# Substitutions in a nanobody modelled against a bacterial DUF1330 protein

The starting design was a 122-residue nanobody (VHH), positioned against a largely helical patch and neighbouring strands of a bacterial DUF1330 domain-containing protein. Every structure and binding outcome described here was computed, and none was measured.

Target sequence: MAAYAIGRLQMRDPSWLAEYGPKTAALVEKHGGKYVVRGGAMERLEGEGDLPSVVVVLEFPSMEQAKAWYNDPEYEPMIKLRQGGSDLDLVLVEGL

Starting nanobody: QVQLQESGGGLVQAGGSLRLSCAASGNLSGTYSMGWYRQAPGKEREFVAGIFFGYLPGYADSVKGRFTISRDNAKNTVYLQMNSLKPEDTAVYYCAVQKDPRSSSTSLYTYWGQGTQVTVSS

Computed backbone of the complex, before any changes:
Amino acid sequence: MAAYAIGRLQMRDPSWLAEYGPKTAALVEKHGGKYVVRGGAMERLEGEGDLPSVVVVLEFPSMEQAKAWYNDPEYEPMIKLRQGGSDLDLVLVEGL
Amino acid sequence: QVQLQESGGGLVQAGGSLRLSCAASGNLSGTYSMGWYRQAPGKEREFVAGIFFGYLPGYADSVKGRFTISRDNAKNTVYLQMNSLKPEDTAVYYCAVQKDPRSSSTSLYTYWGQGTQVTVSS
Repeated sequence: MAAYAIGRLQMRDPSWLAEYGPKTAALVEKHGGKYVVRGGAMERLEGEGDLPSVVVVLEFPSMEQAKAWYNDPEYEPMIKLRQGGSDLDLVLVEGL
Repeated sequence: QVQLQESGGGLVQAGGSLRLSCAASGNLSGTYSMGWYRQAPGKEREFVAGIFFGYLPGYADSVKGRFTISRDNAKNTVYLQMNSLKPEDTAVYYCAVQKDPRSSSTSLYTYWGQGTQVTVSS
């Protein structure tokens, strides 16, 4: 079953994206994943509070491959870089 | 399949201002990020300023408060207003676009301009 990593990102300083973008895309591909959403236009349909700066949705072939991506030692420097300039709420959820 | 044309470089005295522009053409469908990098002699190319995802501006710490990036979406053009210029801002400035060349793939590719020289004399 497919797995989805769903991120709601609040940007403090987006300058880290210049390095993070290409390197993280390569790691997602390494683990069989793809971007379904990467910074697309968004609209509030209901609820309160600020919208996130960016929404990202990744699809992986399995929960195991998604976890392997997140735990890849090559991703660790990119996680630190991202955390330096943003606040992320990231969940991994199994699809149907 | 993206072409970038920079303009606005030149020689200016310290404390002065310059405005760079970069027009992008070619296959620009979909969401993309656009911005500026610079490279001084003997140094690595470094990020200066960018508009990510078409709307989210960001700046290197060394230029915050002095440089302003803006974008004309209708013309696929970004501008870099450089104020209070210092000799250490001397570099070749490169325009860059980051986009997915296949418009829905797992990749992200950076297209580079040829660069424009900025020289700040003391």

Residues are numbered sequentially along each chain, without an antibody numbering scheme. In the nanobody's CDR2, Phe52 lay against target Pro14, Ser15 and Leu17, and Phe53 against target Leu17, Arg38, Gly39 and Val54. Tyr55 hydrogen-bonded to the target's Ser53 backbone, while Leu56 covered target Met11 and Pro14.

In CDR3, Gln98 hydrogen-bonded to the target's Ala18 backbone, Thr106 met target Lys34, and Leu108 rested on target Gly21 and Pro22. Framework residues Tyr37 and Phe47 touched target Ala18 and Ser15, respectively. Framework Lys64 formed a salt bridge with target Asp13, close to the nanobody's like-charged Asp61.

Each mutant was built from, and compared with, the best design up to that point, called the working design. All substitutions were in the nanobody.

## 1. T31Q and Y59W

T31Q with Y59W was predicted to be affinity-neutral. In CDR1, Thr31 had grazed target Arg38 and Gly39, and Gln31 hydrogen-bonded to their backbone. In CDR2, Trp59 lost tyrosine's faint contact with target Asp13 and Ser15. The new bonds brought no net benefit, and the starting design was retained.

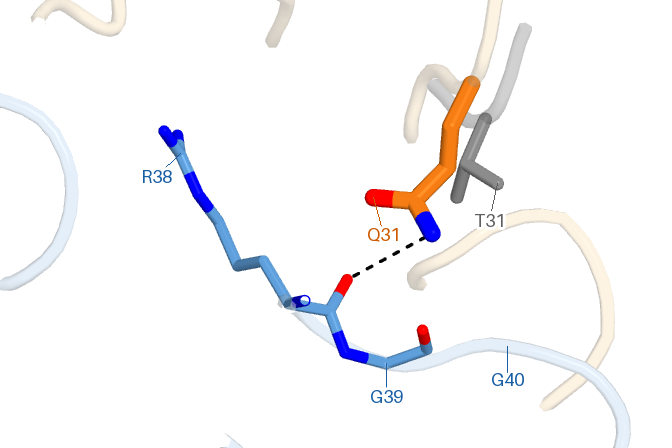
T31Q beside target Arg38, Gly39 and Gly40, with the old side chain gray, the new one orange and target residues blue. Only one of the repeated predictions is pictured each time, with dashes for its possible hydrogen bonds; the text counts only contacts that most of the models share.

## 2. F52G and Y59W

Introducing F52G and Y59W greatly decreased predicted affinity, and no reliable pose emerged. Glycine removed the ring that had covered target Pro14, Ser15 and Leu17. Since the preceding mutant had tolerated Y59W, that missing ring was the likelier cause, although F52G was not tested alone.

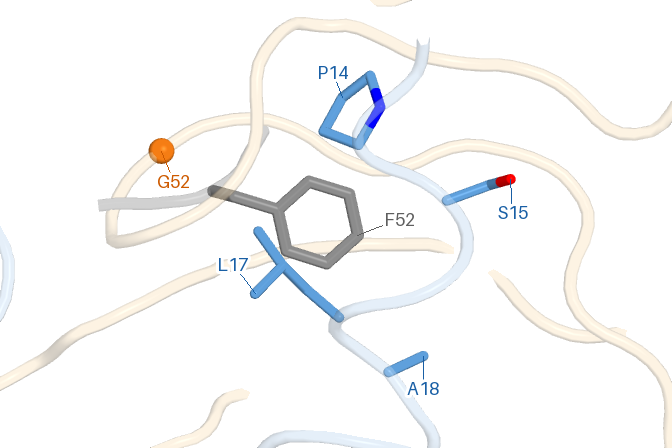
F52G laid onto the earlier pose, near target Pro14, Ser15, Leu17 and Ala18.

## 3. F53E and L108F

F53E and L108F, when placed in the working design, shifted predicted binding very unfavorably, leaving the pose uncertain. Glutamate put a charge where Phe53 had met target Leu17 and Val54, and phenylalanine added bulk where Leu108 had met target Gly21 and Pro22. Either could have been responsible.

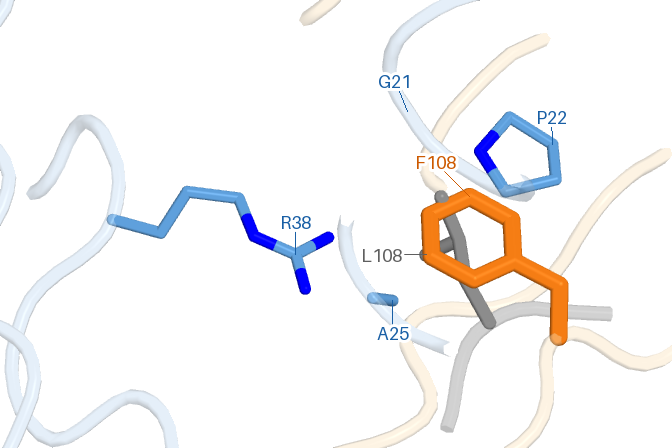
L108F with target Gly21, Pro22, Ala25 and Arg38.

## 4. Q98I and S105Q

With Q98I and S105Q in CDR3, the nanobody was expected to grip the target more loosely. Ile98 lacked the amide that had bonded to target Ala18 and also lost contact with target Pro22. Gln105 gave up serine's marginal contact with target Arg38. A new salt bridge from nanobody Asp100 to that arginine apparently did not compensate.

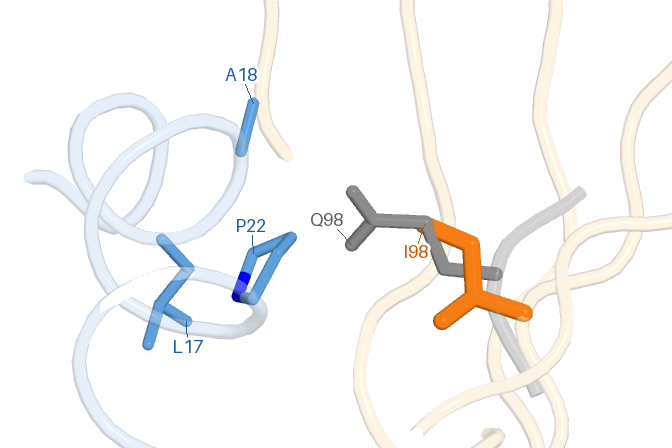
Q98I with target Leu17, Ala18 and Pro22.

## 5. F53I

The prediction placed F53I far below the working design, without a dependable pose. Isoleucine was hydrophobic too, but its shorter, branched shape probably could not replace a flat ring spanning target Leu17, Arg38, Gly39 and Val54.

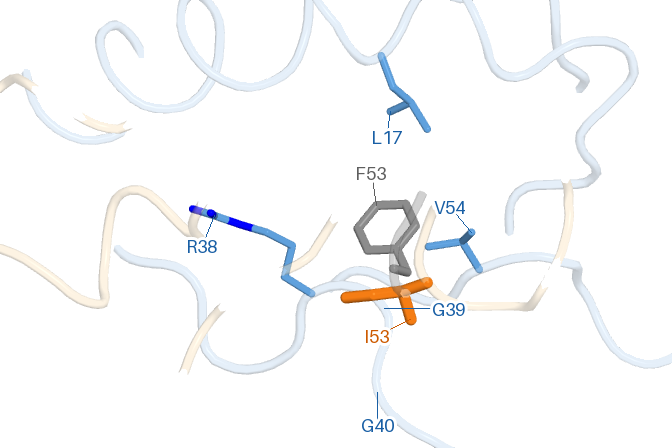
F53I laid onto the earlier pose, near target Leu17, Arg38, Gly39, Gly40 and Val54.

## 6. T106S

T106S was computed to be affinity-enhancing. Thr106 had simply rested against target Lys34. Ser106 also touched target Glu29, hydrogen-bonded to the backbone of target Gly33 and Lys34, and bonded through its own backbone to target Arg38. Removing the methyl group plausibly let the loop settle closer. Contact with target Ala18 passed from nanobody Tyr37 to Phe47, and this mutant became the working design.

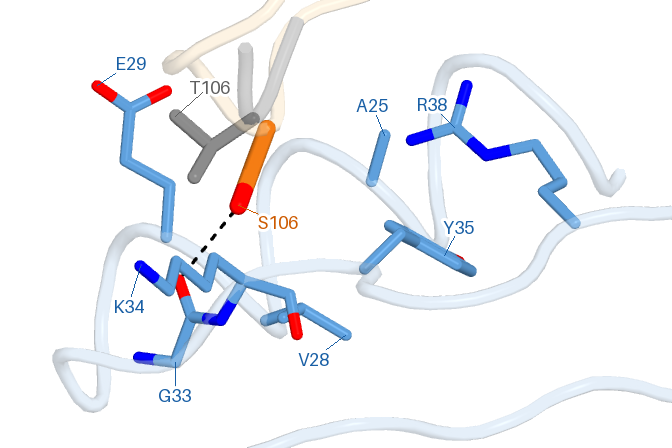
T106S with target Glu29, Gly33, Lys34, Tyr35 and Arg38.

## 7. S107G

Introducing S107G into CDR3 left predicted affinity essentially unchanged. Serine had only brushed target Glu29 and Arg38, and glycine did likewise while also skimming target Ala25. Nanobody Ser106 lost its bond to the target's Lys34 backbone without evident cost. Ser107 was kept.

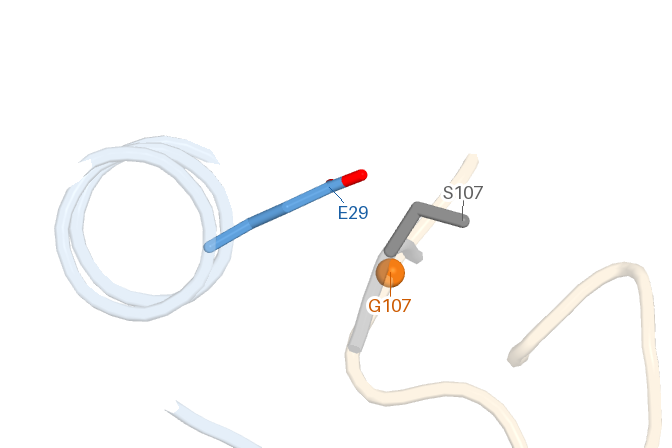
S107G beside target Glu29.

## 8. F53W and S106N

F53W and S106N together shifted modelled binding sharply for the worse. Trp53 reached the same target residues as phenylalanine, so its contacts revealed no defect. Asn106 still touched target Lys34 and bonded to target Gly33, but lost the Glu29 contact and the bonds to Lys34 and Arg38. Both larger side chains may have fitted poorly, but their effects were not separated.

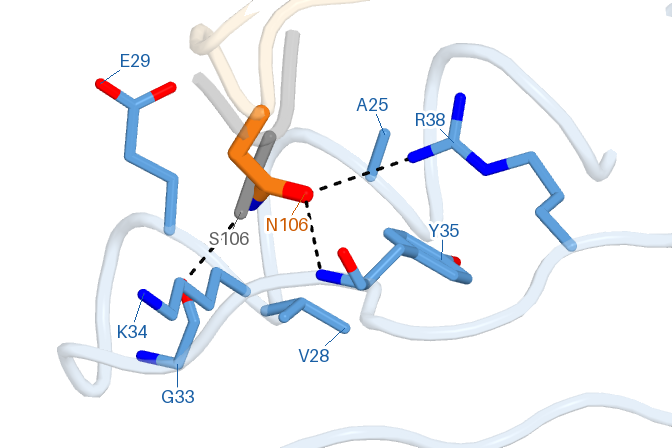
S106N with target Glu29, Gly33, Lys34, Tyr35 and Arg38.

## 9. Y55T and Q98W

Once Y55T and Q98W were made, the predicted grip was much looser. Thr55, presumably too short, lost the hydrogen bond to the target's Ser53 backbone. Trp98, despite its size, barely reached target Pro22, which glutamine had contacted well. Nanobody Ser106 also lost its bond to target Lys34.

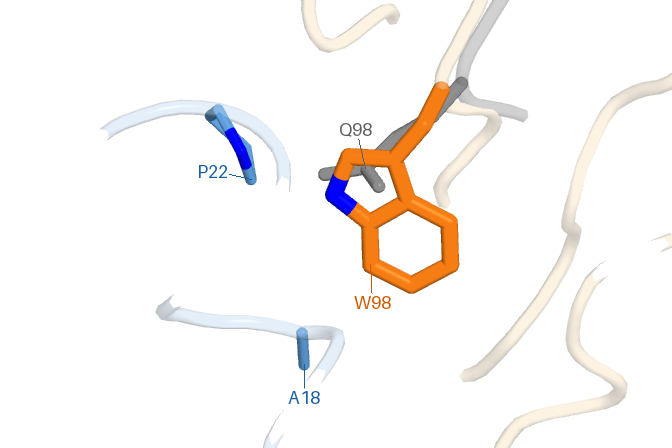
Q98W with target Ala18 and Pro22.

## 10. S107L

Modelling placed S107L about level with the working design. Leucine turned a glancing contact into packing against target Ala26 and Glu29. Nanobody Ser106 gained contact with target Tyr35 but lost its bonds to the Gly33 and Lys34 backbone. Gains and losses may have cancelled, and the substitution was not adopted here.

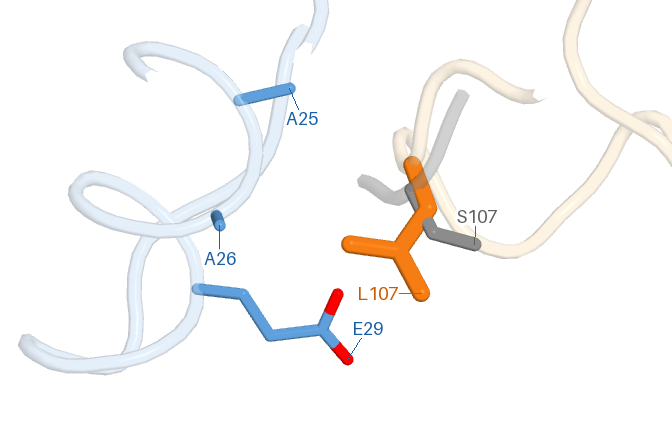
S107L with target Ala25, Ala26 and Glu29.

## 11. Y55I

Y55I was predicted to be affinity-reducing. Like threonine before it, isoleucine made no stable target contact, suggesting that tyrosine's reach and hydroxyl were needed to engage the target's Ser53 backbone. Nanobody Ser106 again lost its bond to target Lys34. Easing the like-charge pairing of nanobody Asp61 and target Asp13 did not offset these losses.

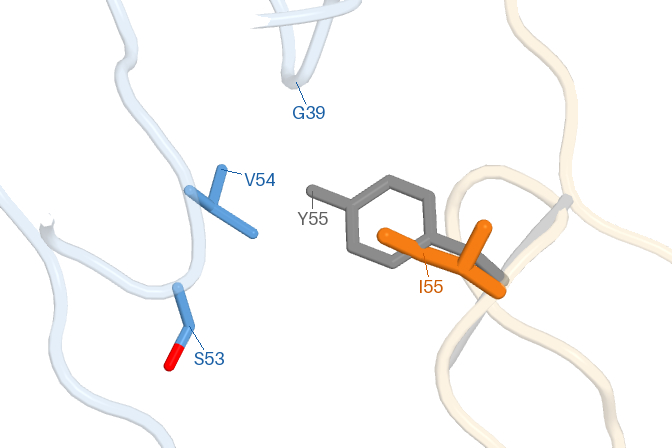
Y55I with target Gly39, Ser53 and Val54.

## 12. F53S

Introducing F53S markedly decreased computed affinity and gave no trustworthy pose. A small polar side chain would have left target Leu17 and Val54 uncovered. Together with the isoleucine result, this suggested that the site needed phenylalanine's shape as well as its hydrophobicity.

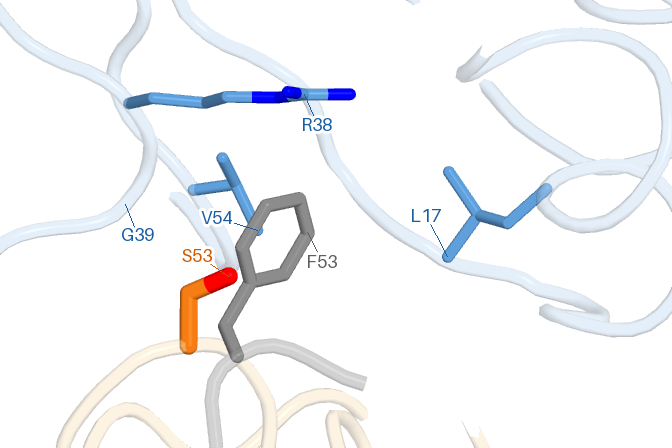
F53S with target Leu17, Arg38, Gly39 and Val54.

## 13. L56I

L56I, when placed in the working design, shifted predicted binding unfavorably. Leucine had nestled against target Met11 and Pro14, whereas its isomer only grazed target Ser53 and Val54. Branching closer to the backbone probably steered the side chain away from its hydrophobic partners.

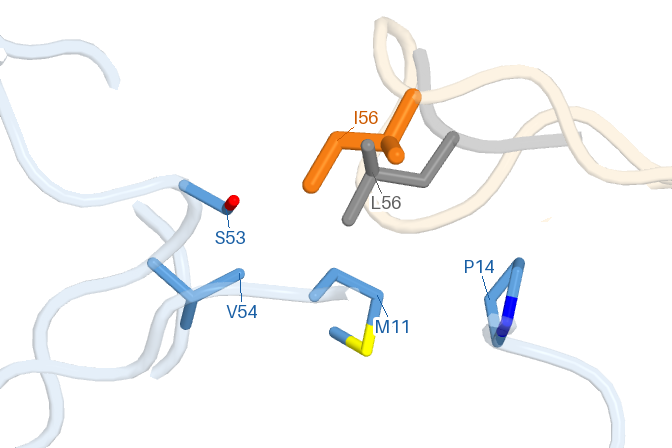
L56I with target Met11, Pro14, Ser53 and Val54.

## 14. S106R

With S106R, the nanobody was expected to hold the target less tightly. Arginine kept contact with target Glu29 and Lys34, but lost serine's hydrogen bonds and brought a positive charge near that lysine. A new backbone bond between nanobody Ser105 and target Tyr35 was evidently insufficient. The position appeared to suit a small polar residue.

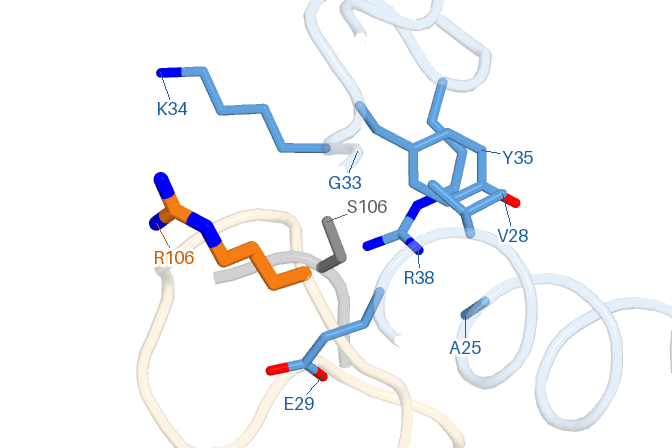
S106R with target Glu29, Gly33, Lys34, Tyr35 and Arg38.

## 15. D100P and S107L

The prediction placed D100P with S107L above the working design. Asp100 had made no lasting target contact, and Pro100 only skimmed target Arg38. Leu107 again lay against target Ala26 and Glu29, while nanobody Ser106 lost its bonds to target Gly33 and Lys34.

Because S107L alone had been neutral, the gain pointed to proline, by itself or in concert with leucine, perhaps through stiffening of CDR3. Both substitutions were carried forward.

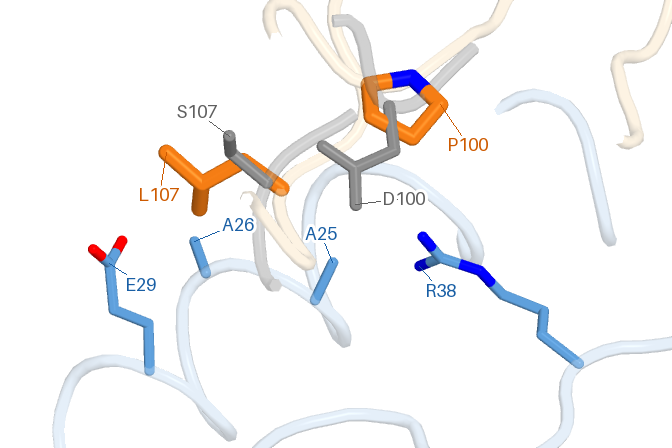
S107L and D100P with target Ala25, Ala26, Glu29 and Arg38.

## 16. L56F and L108Y

L56F with L108Y was computed to be strongly affinity-reducing, and no convincing pose was found. Aromatic rings replaced leucines that had fitted against target Met11 and Pro14 (position 56) and target Gly21, Pro22 and Arg38 (position 108). Crowding at either site was plausible but unconfirmed.

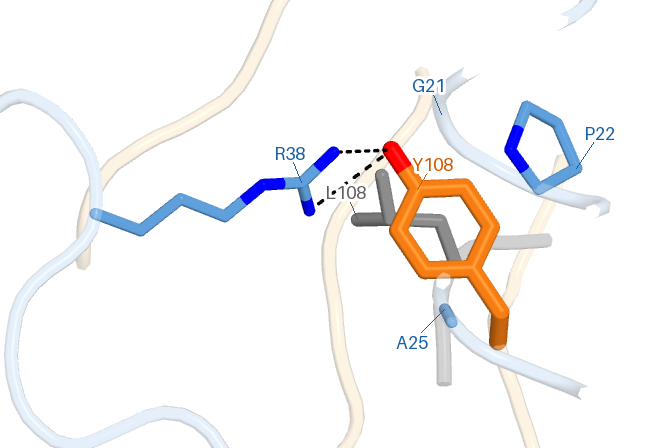
L108Y with target Gly21, Pro22, Ala25 and Arg38.

## 17. G58K

Introducing G58K into CDR2 greatly decreased predicted affinity. Glycine had scarcely touched target Pro14, whereas lysine contacted both Pro14 and Met11 and bonded to the latter's backbone. Nanobody Phe47 also reached target Pro14, but Leu56 lost it, and Phe52 lost target Ser15 and Ala18. The added side chain seemed to displace more valuable packing.

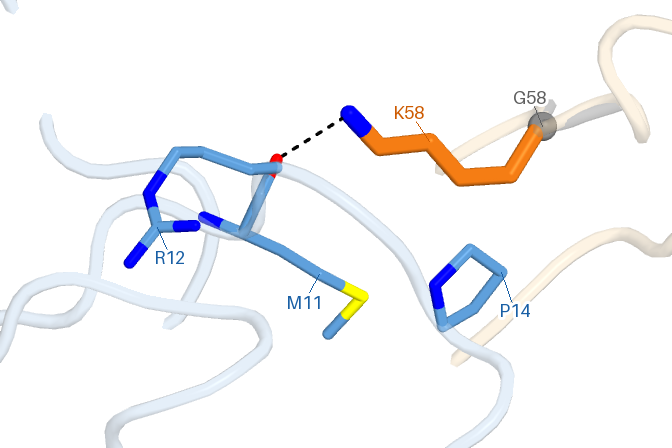
G58K near target Met11, Arg12 and Pro14, with the old binder laid onto the new pose.

## 18. T31V, R102S and Y109K

T31V, R102S and Y109K, when placed in the working design, shifted predicted binding favorably. Val31 lost threonine's light touch on target Arg38 and Gly39, and CDR3 positions 102 and 109 had no persistent target contact before or after.

Instead, nanobody Tyr32 newly lay against target Leu17 and hydrogen-bonded to the Leu17 and Gly21 backbone, while Phe52 lost target Ser15. The benefit was probably indirect and could not be assigned to one substitution. All three were retained.

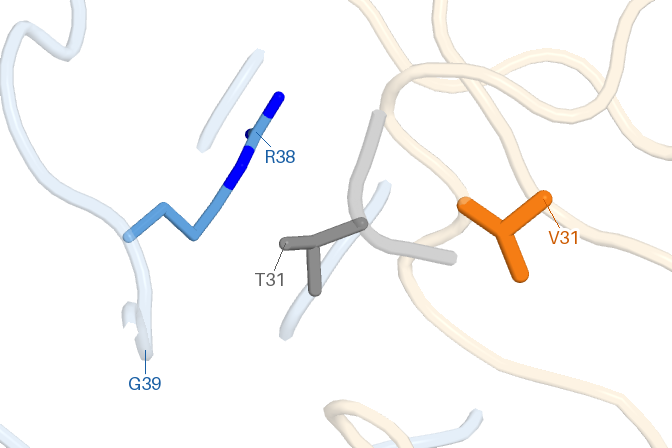
T31V with target Arg38 and Gly39.

## Final design and preferences of the target

The best design overall carried T31V, D100P, R102S, T106S, S107L and Y109K. Its predicted binding was far better than that of the starting design, and its interface was modelled with confidence.

Final nanobody: QVQLQESGGGLVQAGGSLRLSCAASGNLSGVYSMGWYRQAPGKEREFVAGIFFGYLPGYADSVKGRFTISRDNAKNTVYLQMNSLKPEDTAVYYCAVQKPPSSSSSLLKTYWGQGTQVTVSS

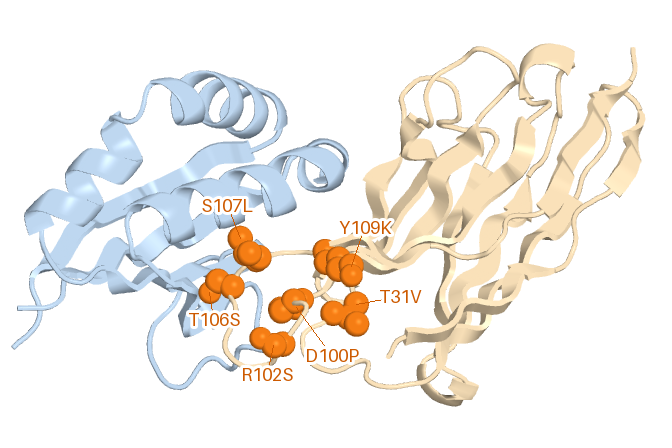
The final complex, with the target pale blue, the nanobody pale orange and side chains that differ from the start as orange spheres.

The predictions favored a closely fitted hydrophobic core in CDR2: Phe52 over target Pro14, Leu17 and Ala18, Phe53 between target Leu17, Arg38, Gly39 and Val54, and Leu56 on target Met11 and Pro14. Glycine at position 58 appeared to leave room for this arrangement.

Around that core, the favored nanobody residues bonded to exposed target backbone: Tyr32 to Leu17 and Gly21, Tyr55 to Ser53, Gln98 to Ala18, and the small Ser106, in the final model, to Tyr35. Leu108 covered target Gly21 and Pro22. Position 107 tolerated serine, glycine or leucine, with leucine favored in combination with Pro100.

The predictions argued against replacing Phe53, changing the branching at 56, shortening Tyr55, or placing long cationic side chains at 58 or 106. Glycine at 52, hydrophobic residues at 98 and aromatics at 108 were also disfavored, though only in paired substitutions. Added contacts were best avoided when they displaced the existing CDR2 packing.